The binder covers a mixed surface on its target: greasy and aromatic side chains on the target's helices, bordered by acidic residues on helices and on a nearby loop. The target is a colicin immunity domain-containing protein from Nocardioides, and the sequence shown may be one domain of it. The binder is a minibinder of 82 residues. Everything said here about structure and binding comes from computation; none of it has been measured at the bench.

Target sequence: MADDRQSTTDSLKRLVEYHQSDDASLAQFEERFLALHARVPADLPDDVAAVLDELFWAVESYVSDPALRDPGDTGGDELRAAIRRAHSALTHHEG

Starting design, the first parent sequence: SRMDLEFAYGGYFLRKRAVEIKRSPEEYSEEDVEELIEEYEELLREYGGDPENAEMLDRLLQSVRSAAEVYEEAAREAAARQ

Modelled complex:
């Protein structure tokens, strides 16, 4: 339904906005993002779908312990940067 | 153009299990590593024909190889301590 697309976009905006704070846990972001991602409707606008895809890659590559990383894996700075980019994209660069 | 959810989550959980094997290899067995490899091979068989999936499959392979290498080194070290 049309409400599903808007509800998903709104939930994503709230999630990335909440996680602009240094107080917010990246482990919590990972858990909540994957739960949201699992419920994404197939017909999202291309720009929202692109944000979700970029965040998925950032979450997937995130390994908090540097000793366990493979080449290409990333840490907390990269995930926080991806969250900032998602927030900016969802607010049309007016953040 | 939306990501296939079965592939996305299958790959995500496979990779996180690979990381956990590297974190605590003494808690796992050769059979656990063999199962990790078999799960990667299943994802490759099912999704490897689509070039859109190639980058993720390459990352999954890297993670599986890394976990197997860490496991084998830990197993050799454990054997040497007997």
């Amino acid at each position: 339904m049309a409400d599903d697309r808007q509800s998903t976009t709104d939930s994503l905006k709230r999630l990335v906005e909440y996680h602009q704070s240094d107080d917010a846990s990246l482990a919590q972001f990972e858990e909540r993002f994957l739960a949201l991602h699992a419920r994404v409707p197939a017909d999202l606008p291309d720009d929202v779908a692109a944000v979700l895809d970029e965040l998925f890659w950032a979450v997937e590559s995130y390994v908090s312990d540097p000793a366990l990383r493979d080449p290409g894996d990333t840490g907390g700075d990269e995930l926080r940067a991806a969250i900032r980019r998602a927030h900016s994209a969802l607010t049309h660069h007016e953040g | 153009s939306r990501m296939d959810l079965e592939f996305a989550y299958g790959g995500y959980f496979l990779r996180k299990r690979a990381v956990e094997i590297k974190r605590s290899p003494e808690e796992y067995s050769e059979e656990d590593v063999e199962e990790l490899i078999e799960e990667y091979e299943e994802l490759l068989r099912e999704y490897g024909g689509d070039p859109e999936n190639a980058e993720m499959l390459d990352r999954l392979l890297q993670s599986v190889r890394s976990a197997a290498e860490v496991y084998e080194e830990a197993a050799r070290e454990a054997a040497a301590r007997q």

Two of the binder's helices, the first and the third, face the target. In the starting model, M3, L5, A8, Y9 and M56 of the binder lie over the nonpolar part of the target, around L34, A38, F56 and W57. R15, K16, K22 and R59 of the binder pair with the target's acids E30, E60, D70 and D73. Each design below is compared with the parent sequence of the moment, which changes only when a design ranks higher.

Q: The first edit is R to V at position 23, on the binder's first helix. In the parent sequence, R23 lies against the target's L68. Can a shorter, greasy side chain do the same job?

A: The design ranks lower, so R23 stays. V23 hardly reaches L68, and V19 next to it loses its contacts with the target's V63 and L68. A likely reason is length: valine is too short to cover what arginine's long chain covers.

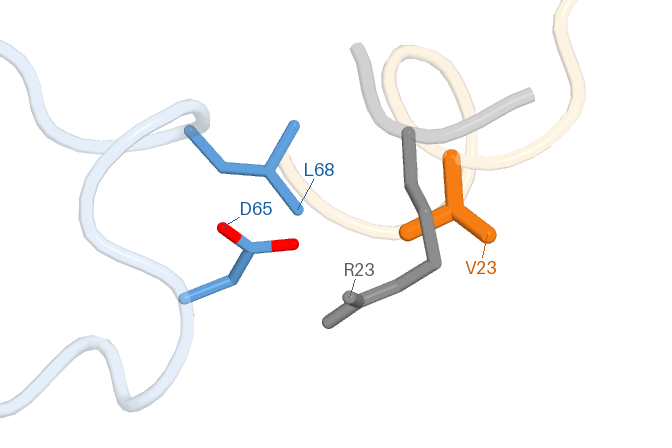
Close-up of R to V at position 23, with the old side chain in gray, the new one in orange and the target's D65 and L68 in blue. Here and below, any dashes link polar atoms that lie close in one sampled model; the discussion ignores those that don't recur across predictions.

Q: On the third helix, the edit is R to E at position 59. R59 touches the target's W57 and S61 and forms salt bridges with E60 and D73. What does reversing the charge do?

A: Very little: the design ranks level with the parent sequence, which is kept. E59 now sits near E60, negative beside negative, which would normally be unfavorable. Perhaps R15, which pairs with the same two acids, keeps this corner in place.

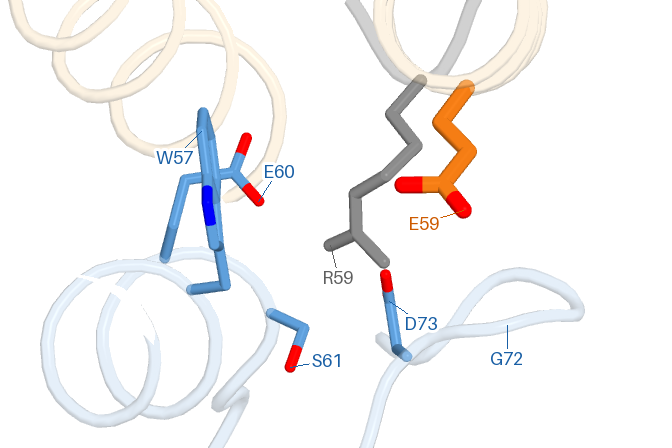
Close-up of R to E at position 59, with the target's W57, E60, S61, G72 and D73.

Q: The next edit is A to F at position 8, on the first helix. A8 is a small residue resting on the target's F56. How does a large aromatic ring fare there?

A: By the score this design is inferior, and A8 is retained. F8 reaches both F56 and W57, but the binder's M3 loses its contact with F56. The contacts alone don't settle the matter; the ring may simply be bulky for this spot.

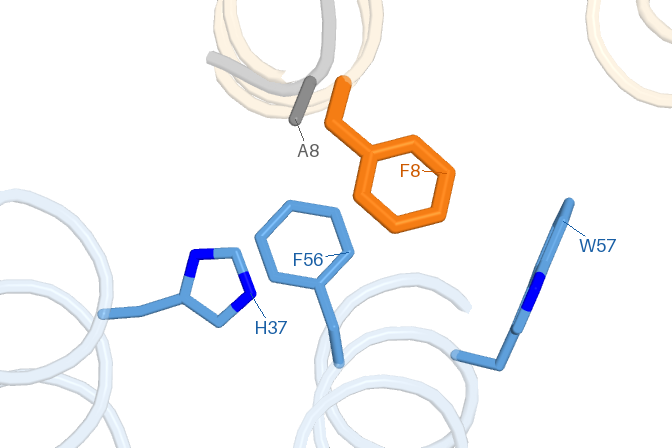
Close-up of A to F at position 8, with the target's H37, F56 and W57.

Q: In the loop before the first helix, the edit is M to P at position 3. M3 lies against the target's F56 and W57. Is that contact needed?

A: The ranking is essentially unchanged, and the parent sequence stays as it was. P3 touches nothing on the target, while Y9 picks up a contact with F56 and a hydrogen bond to the backbone of H37. Those gains may offset the lost methionine contact.

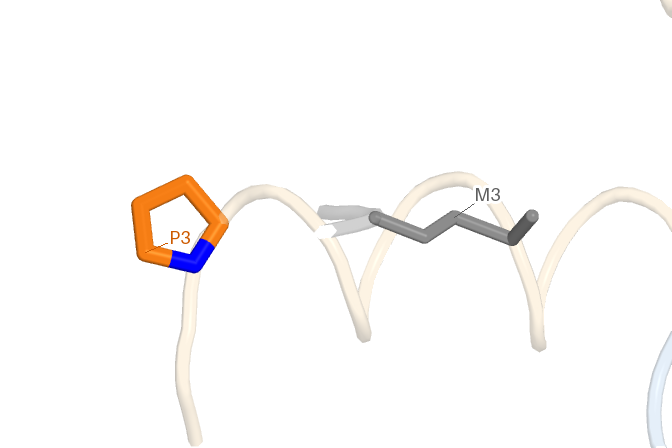
Close-up of M to P at position 3, with the old binder laid onto the new pose and no target residue close enough to be drawn.

Q: Two edits come together on the first helix: A to I at position 8 and R to Y at position 15. A8 rests on the target's F56. R15 hydrogen-bonds to the backbone of E60, lies against that residue, and forms salt bridges with E60 and D73. What becomes of the pair?

A: Predicted binding is far weaker, and neither edit is kept. The model doesn't place this complex reliably, so no new contacts can be read from it. Losing a positive charge opposite two acids is a plausible cause, but the two edits can't be separated here.

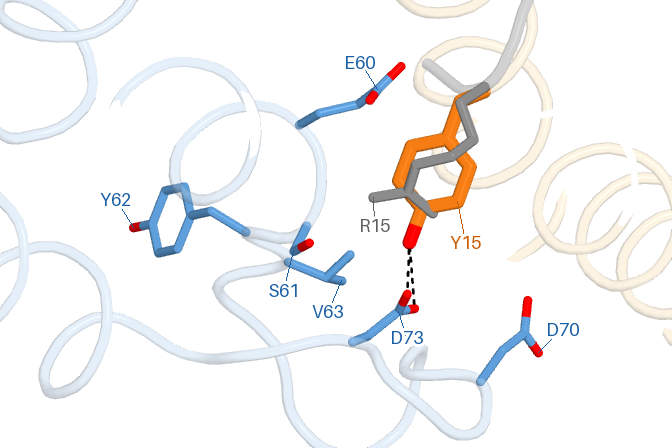
Close-up of R to Y at position 15, with the target's E60, S61, Y62, V63, D70 and D73.

Q: Position 8 is edited again, this time alone: A to M. The alanine touches only F56 of the target. Does a long, flexible side chain suit the site?

A: It ranks about the same, so the alanine remains. M8 touches H37 and F56, while M3 gives up its own contact with F56. One nonpolar contact seems to be traded for another.

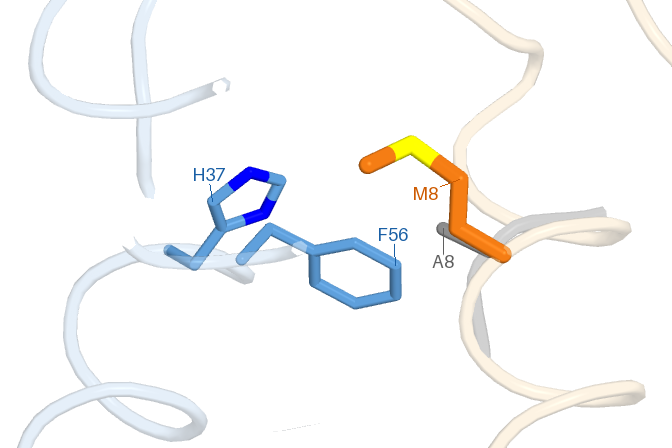
Close-up of A to M at position 8, with the target's H37 and F56.

Q: Now A to T at position 8 is paired with R to S at position 15. As before, A8 rests on F56, and R15 holds E60 and D73 through its charge and the backbone of E60 through a hydrogen bond. Can two small polar residues stand in?

A: This design ranks lower, and the parent sequence is unchanged. T8 still touches F56, but S15 has almost no contact with E60, and Q62 of the binder loses D70. Serine is short and uncharged, so it can't replace the salt bridges; that may explain the drop, though T8 could contribute.

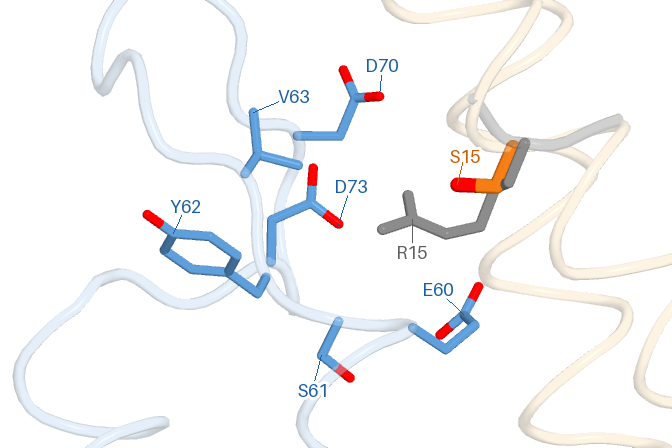
Close-up of R to S at position 15, with the target's E60, S61, Y62, V63, D70 and D73.

Q: The edit is K to R at position 16, on the first helix. K16 forms a salt bridge with the target's E30. Does it matter which positive residue sits here?

A: In this comparison it does: predicted binding is stronger, and R16 is carried forward in a new parent sequence. R16 keeps the salt bridge with E30 and adds hydrogen bonds to the backbone of V59 and Y62, and Y9 gains a contact with F56. Arginine can form more hydrogen bonds than lysine, which probably helps.

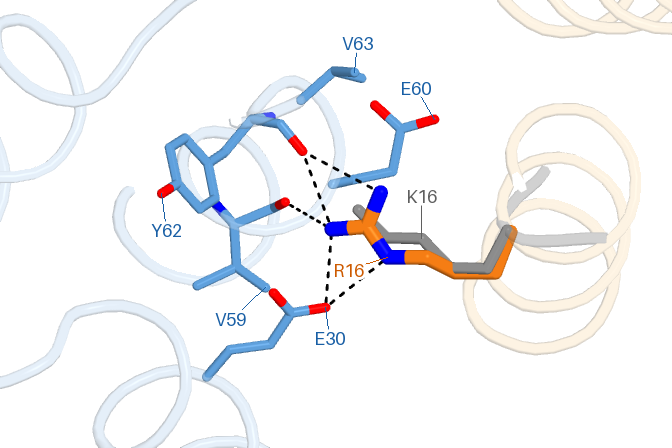
Close-up of K to R at position 16, with the target's E30, V59, E60, Y62 and V63.

Q: With R16 in place, the edit is R to F at position 15. R15 still makes its hydrogen bond to the backbone of E60 and its salt bridges with E60 and D73. What does an aromatic ring do in this acidic setting?

A: It is far inferior by the score, and R15 stays. F15 lies against V63 and D73. Around it, Y9 loses L34, V19 loses L68, and R59 loses its salt bridge with E60, though R59 gains a hydrogen bond to S61. The edit stands alone, so the drop belongs to it, most likely because an uncharged ring can't pair with the acids.

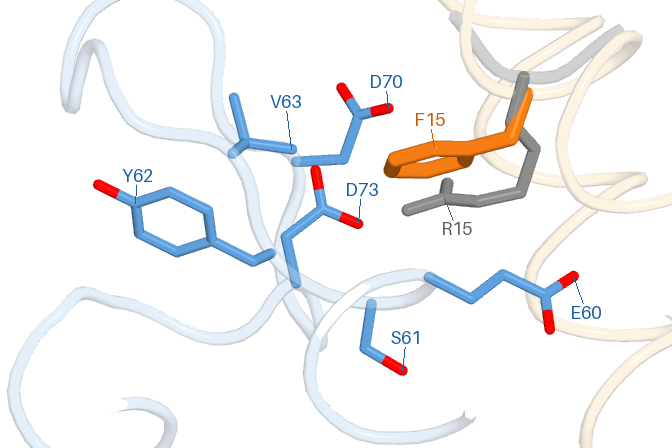
Close-up of R to F at position 15, with the target's E60, S61, Y62, V63, D70 and D73.

Q: Two edits arrive together near the target's D70: K to P at position 22, on the first helix, and S to E at position 66, on the third. K22 hydrogen-bonds to the backbone of L68, touches that residue and forms a salt bridge with D70. S66 hydrogen-bonds to D70. How does the design rank?

A: Far lower, and both edits are dropped. The modelled pose is too uncertain to give contacts. Proline tends to disrupt a helix, and glutamate brings a negative charge toward an aspartate, so either edit could be to blame.

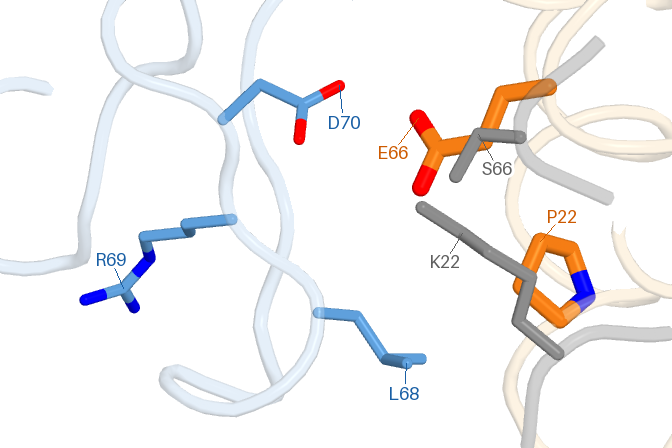
Close-up of K to P at position 22 and S to E at position 66, with the target's L68, R69 and D70.

Q: Two edits fall away from the interface: D to N at position 4, in the opening loop, and E to A at position 38, on the second helix. Neither old residue touches the target. Do they count for anything?

A: The design ranks level with the parent sequence, which is kept. N4 and A38 make no contact either, which fits the flat result.

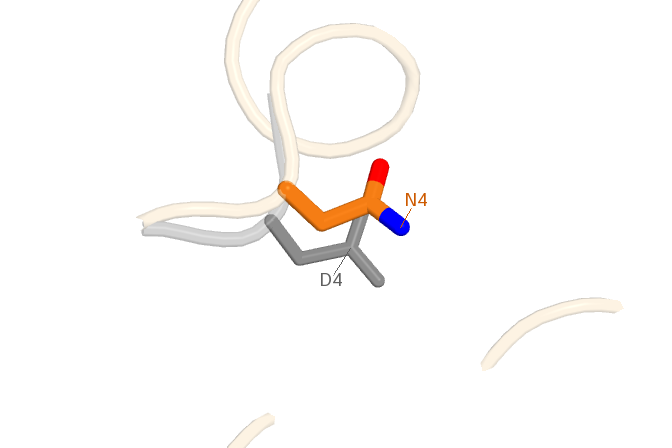
Close-up of D to N at position 4, with no target residue close enough to be drawn.

Q: The next design combines G to V at position 11, on the first helix, with M to R at position 56, on the third. G11 touches nothing on the target, while M56 lies against W57 and E60. What does the exchange bring?

A: The design is superior by the score, and both edits pass into a new parent sequence. V11 now rests on W57 and E60, R56 keeps W57, and A8 gains W57, while Y9 gives up L34. Valine offers nonpolar surface where glycine has no side chain, which may help, but the edits were not tried apart and neither can claim the gain.

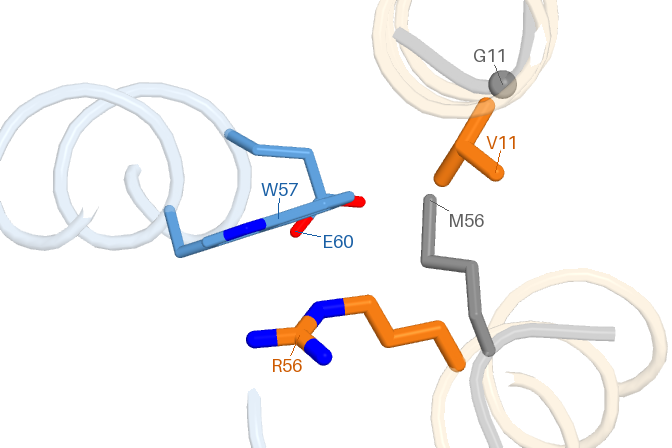
Close-up of M to R at position 56 and G to V at position 11, with the target's W57 and E60.

Q: Two arginines change at once: R to K at position 15 and R to Q at position 59. Both form salt bridges with the target's E60 and D73, and R15 also hydrogen-bonds to the backbone of E60. Is one positive charge enough?

A: Apparently so, since the ranking barely moves; the parent sequence is kept. K15 retains both salt bridges and the backbone hydrogen bond, while Q59 touches nothing. The charge preserved at position 15 is the likely reason.

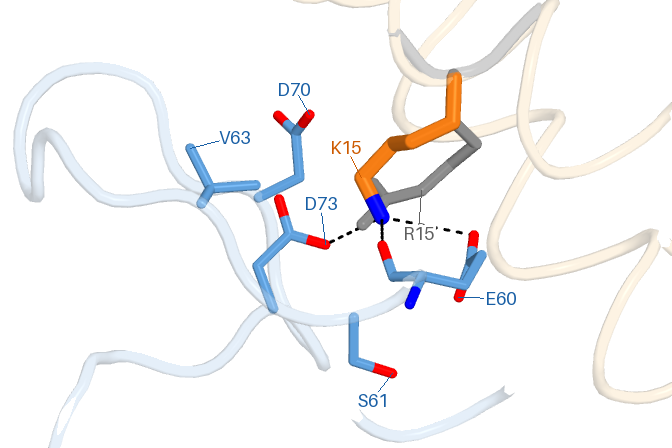
Close-up of R to K at position 15, with the target's E60, S61, V63, D70 and D73.

Q: On the third helix, the edit is S to W at position 63. S63 is a small residue that hydrogen-bonds to the target's D70. Would a much larger side chain hold on better?

A: Predicted binding is much weaker, so S63 remains. W63 touches E60, D70 and D73 and hydrogen-bonds to D73, yet R16 loses its hydrogen bonds to the backbone of V59, E60 and Y62. A big, mostly nonpolar ring among acids is probably a poor match.

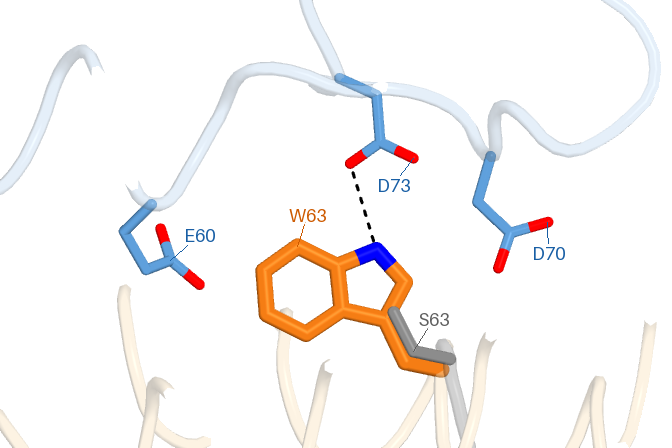
Close-up of S to W at position 63, with the target's E60, D70 and D73.

Q: The next pair is A to Y at position 8 and R to H at position 59. A8 now lies against F56 and W57, and R59 forms salt bridges with E60 and D73. Can a polar aromatic ring settle at position 8?

A: The design comes out about even, and neither edit is adopted. Y8 touches D53, F56 and W57 and hydrogen-bonds to D53 and W57. H59 lies against G72 and hydrogen-bonds to D73. M3, however, loses D53, F56 and W57. The new polar contacts may make up for that loss.

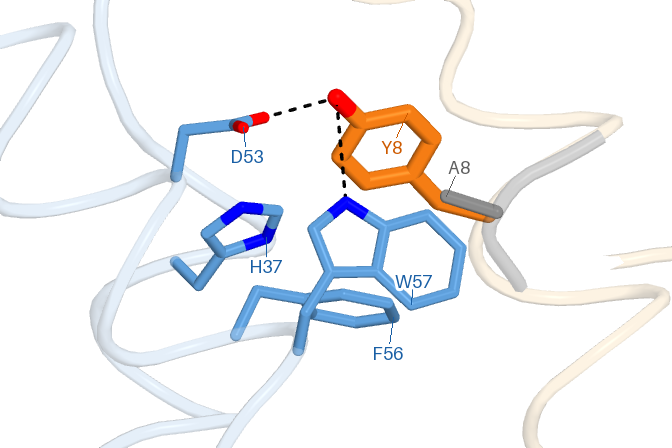
Close-up of A to Y at position 8, with the target's H37, D53, F56 and W57.

Q: A to F at position 8 returns, now joined by R to L at position 15. A8 rests on F56 and W57; R15 has its salt bridges with E60 and D73 and its hydrogen bond to the backbone of E60. What do two greasy residues achieve?

A: The design ranks far lower, and the parent sequence stands. F8 touches only F56, and L15 lies against E60 without any charge to pair with it. M3 loses W57, and V11 loses both W57 and E60. New contacts from E55 to W57 and a salt bridge from R56 to E60 don't rescue it. The missing charge at position 15 is a likely factor, though F8 may share the blame.

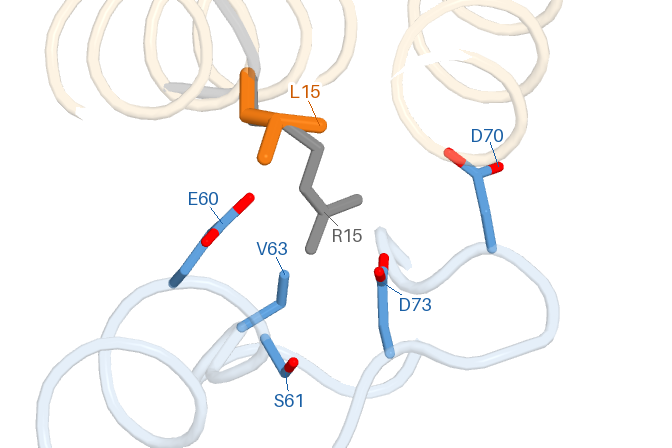
Close-up of R to L at position 15, with the target's E60, S61, V63, D70 and D73.

Q: Position 16 is edited once more, R to Y. R16 has a salt bridge with E30 and hydrogen bonds to the backbone of V59, E60 and Y62. What happens when all of that is put at risk?

A: Surprisingly little: the design ranks about the same, and R16 is kept. Y16 has no lasting contact with the target, so every listed interaction of R16 is gone. The contacts don't explain this result.

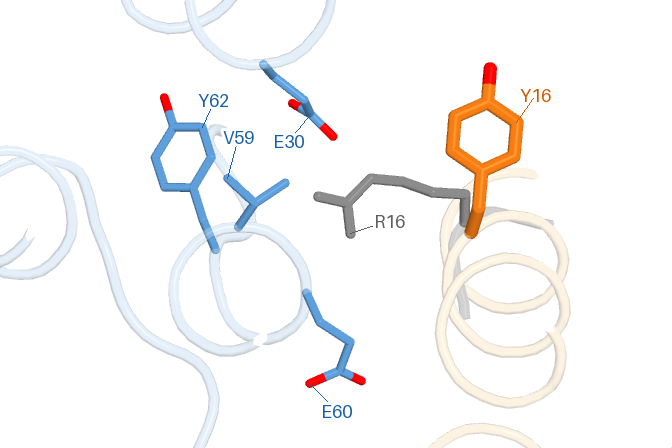
Close-up of R to Y at position 16, with the target's E30, V59, E60 and Y62.

Q: On the second helix, the edit is Y to F at position 40. Y40 doesn't touch the target. Does losing its hydroxyl group change anything?

A: No real difference appears, and the parent sequence is retained. F40 doesn't touch the target either, so a flat result is unsurprising.

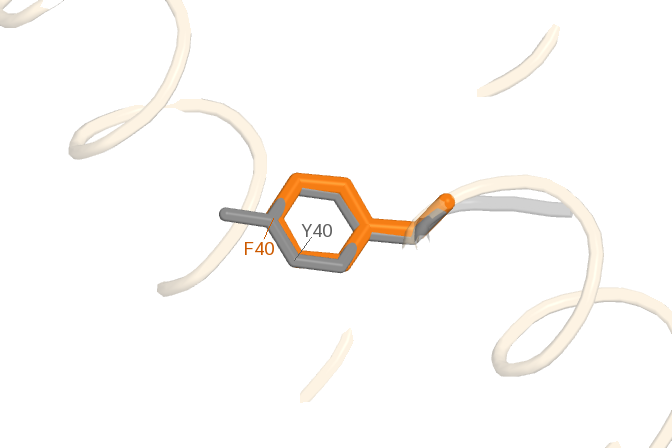
Close-up of Y to F at position 40, with no target residue close enough to be drawn.

Q: On the first helix, the edit is V to I at position 19. V19 lies against the target's V63 and L68. Does slightly more greasy surface help?

A: It makes no clear difference, and V19 stays. I19 touches the same two residues, as expected from two side chains so alike.

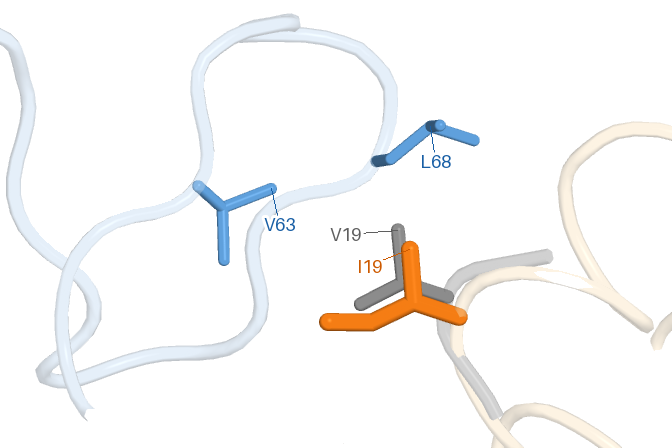
Close-up of V to I at position 19, with the target's V63 and L68.

Q: Which design stands at the end?

A: It is the parent sequence carrying V11, R16 and R56. It ranks far higher than the starting design, and its modelled interface is confident.

Final design: SRMDLEFAYGVYFLRRRAVEIKRSPEEYSEEDVEELIEEYEELLREYGGDPENAERLDRLLQSVRSAAEVYEEAAREAAARQ

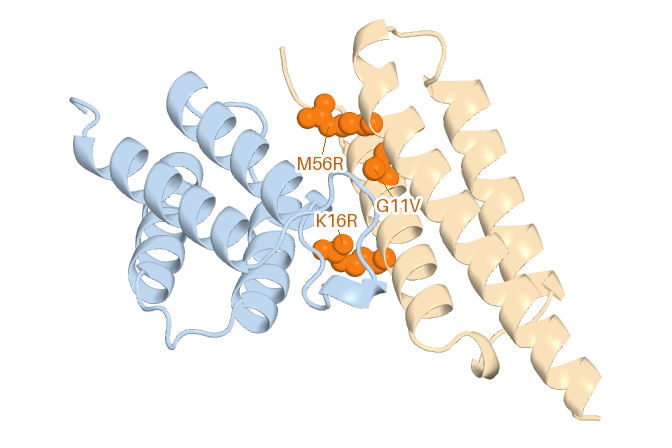
The whole final complex, with the target in pale blue, the binder in pale orange and the side chains that differ from the start as orange spheres.

Q: What does this target want from a binder?

A: The predictions favor a long, positively charged side chain at position 15, facing the target's E60 and D73. Phenylalanine alone ranks far lower there, and tyrosine, serine and leucine also rank lower in company with edits at position 8. Lysine holds level, even with Q59 beside it. Position 59 is more forgiving: glutamate alone ranks level, as do glutamine and histidine in paired designs.

Around L68 and D70, the predictions favor keeping R23, K22, S63 and S66. Valine at 23 is too short, and tryptophan at 63 is too large and greasy. Proline at 22 and glutamate at 66 are best avoided, though they were only tried together. Position 19 accepts valine or isoleucine against V63 and L68.

Over F56 and W57, a small residue at position 8 is a safe choice. Methionine ranks level, as does tyrosine alongside H59, but phenylalanine ranks lower. M3 contributes contacts, yet proline there costs nothing clear. V11 and R56 are favored as a pair, with their separate shares unknown.

At position 16, arginine ranks above lysine in the earlier parent sequence, but tyrosine later matches arginine, so the value of its contacts with E30 and the nearby backbone remains uncertain. Edits at positions 4, 38 and 40, away from the target, bring no visible change.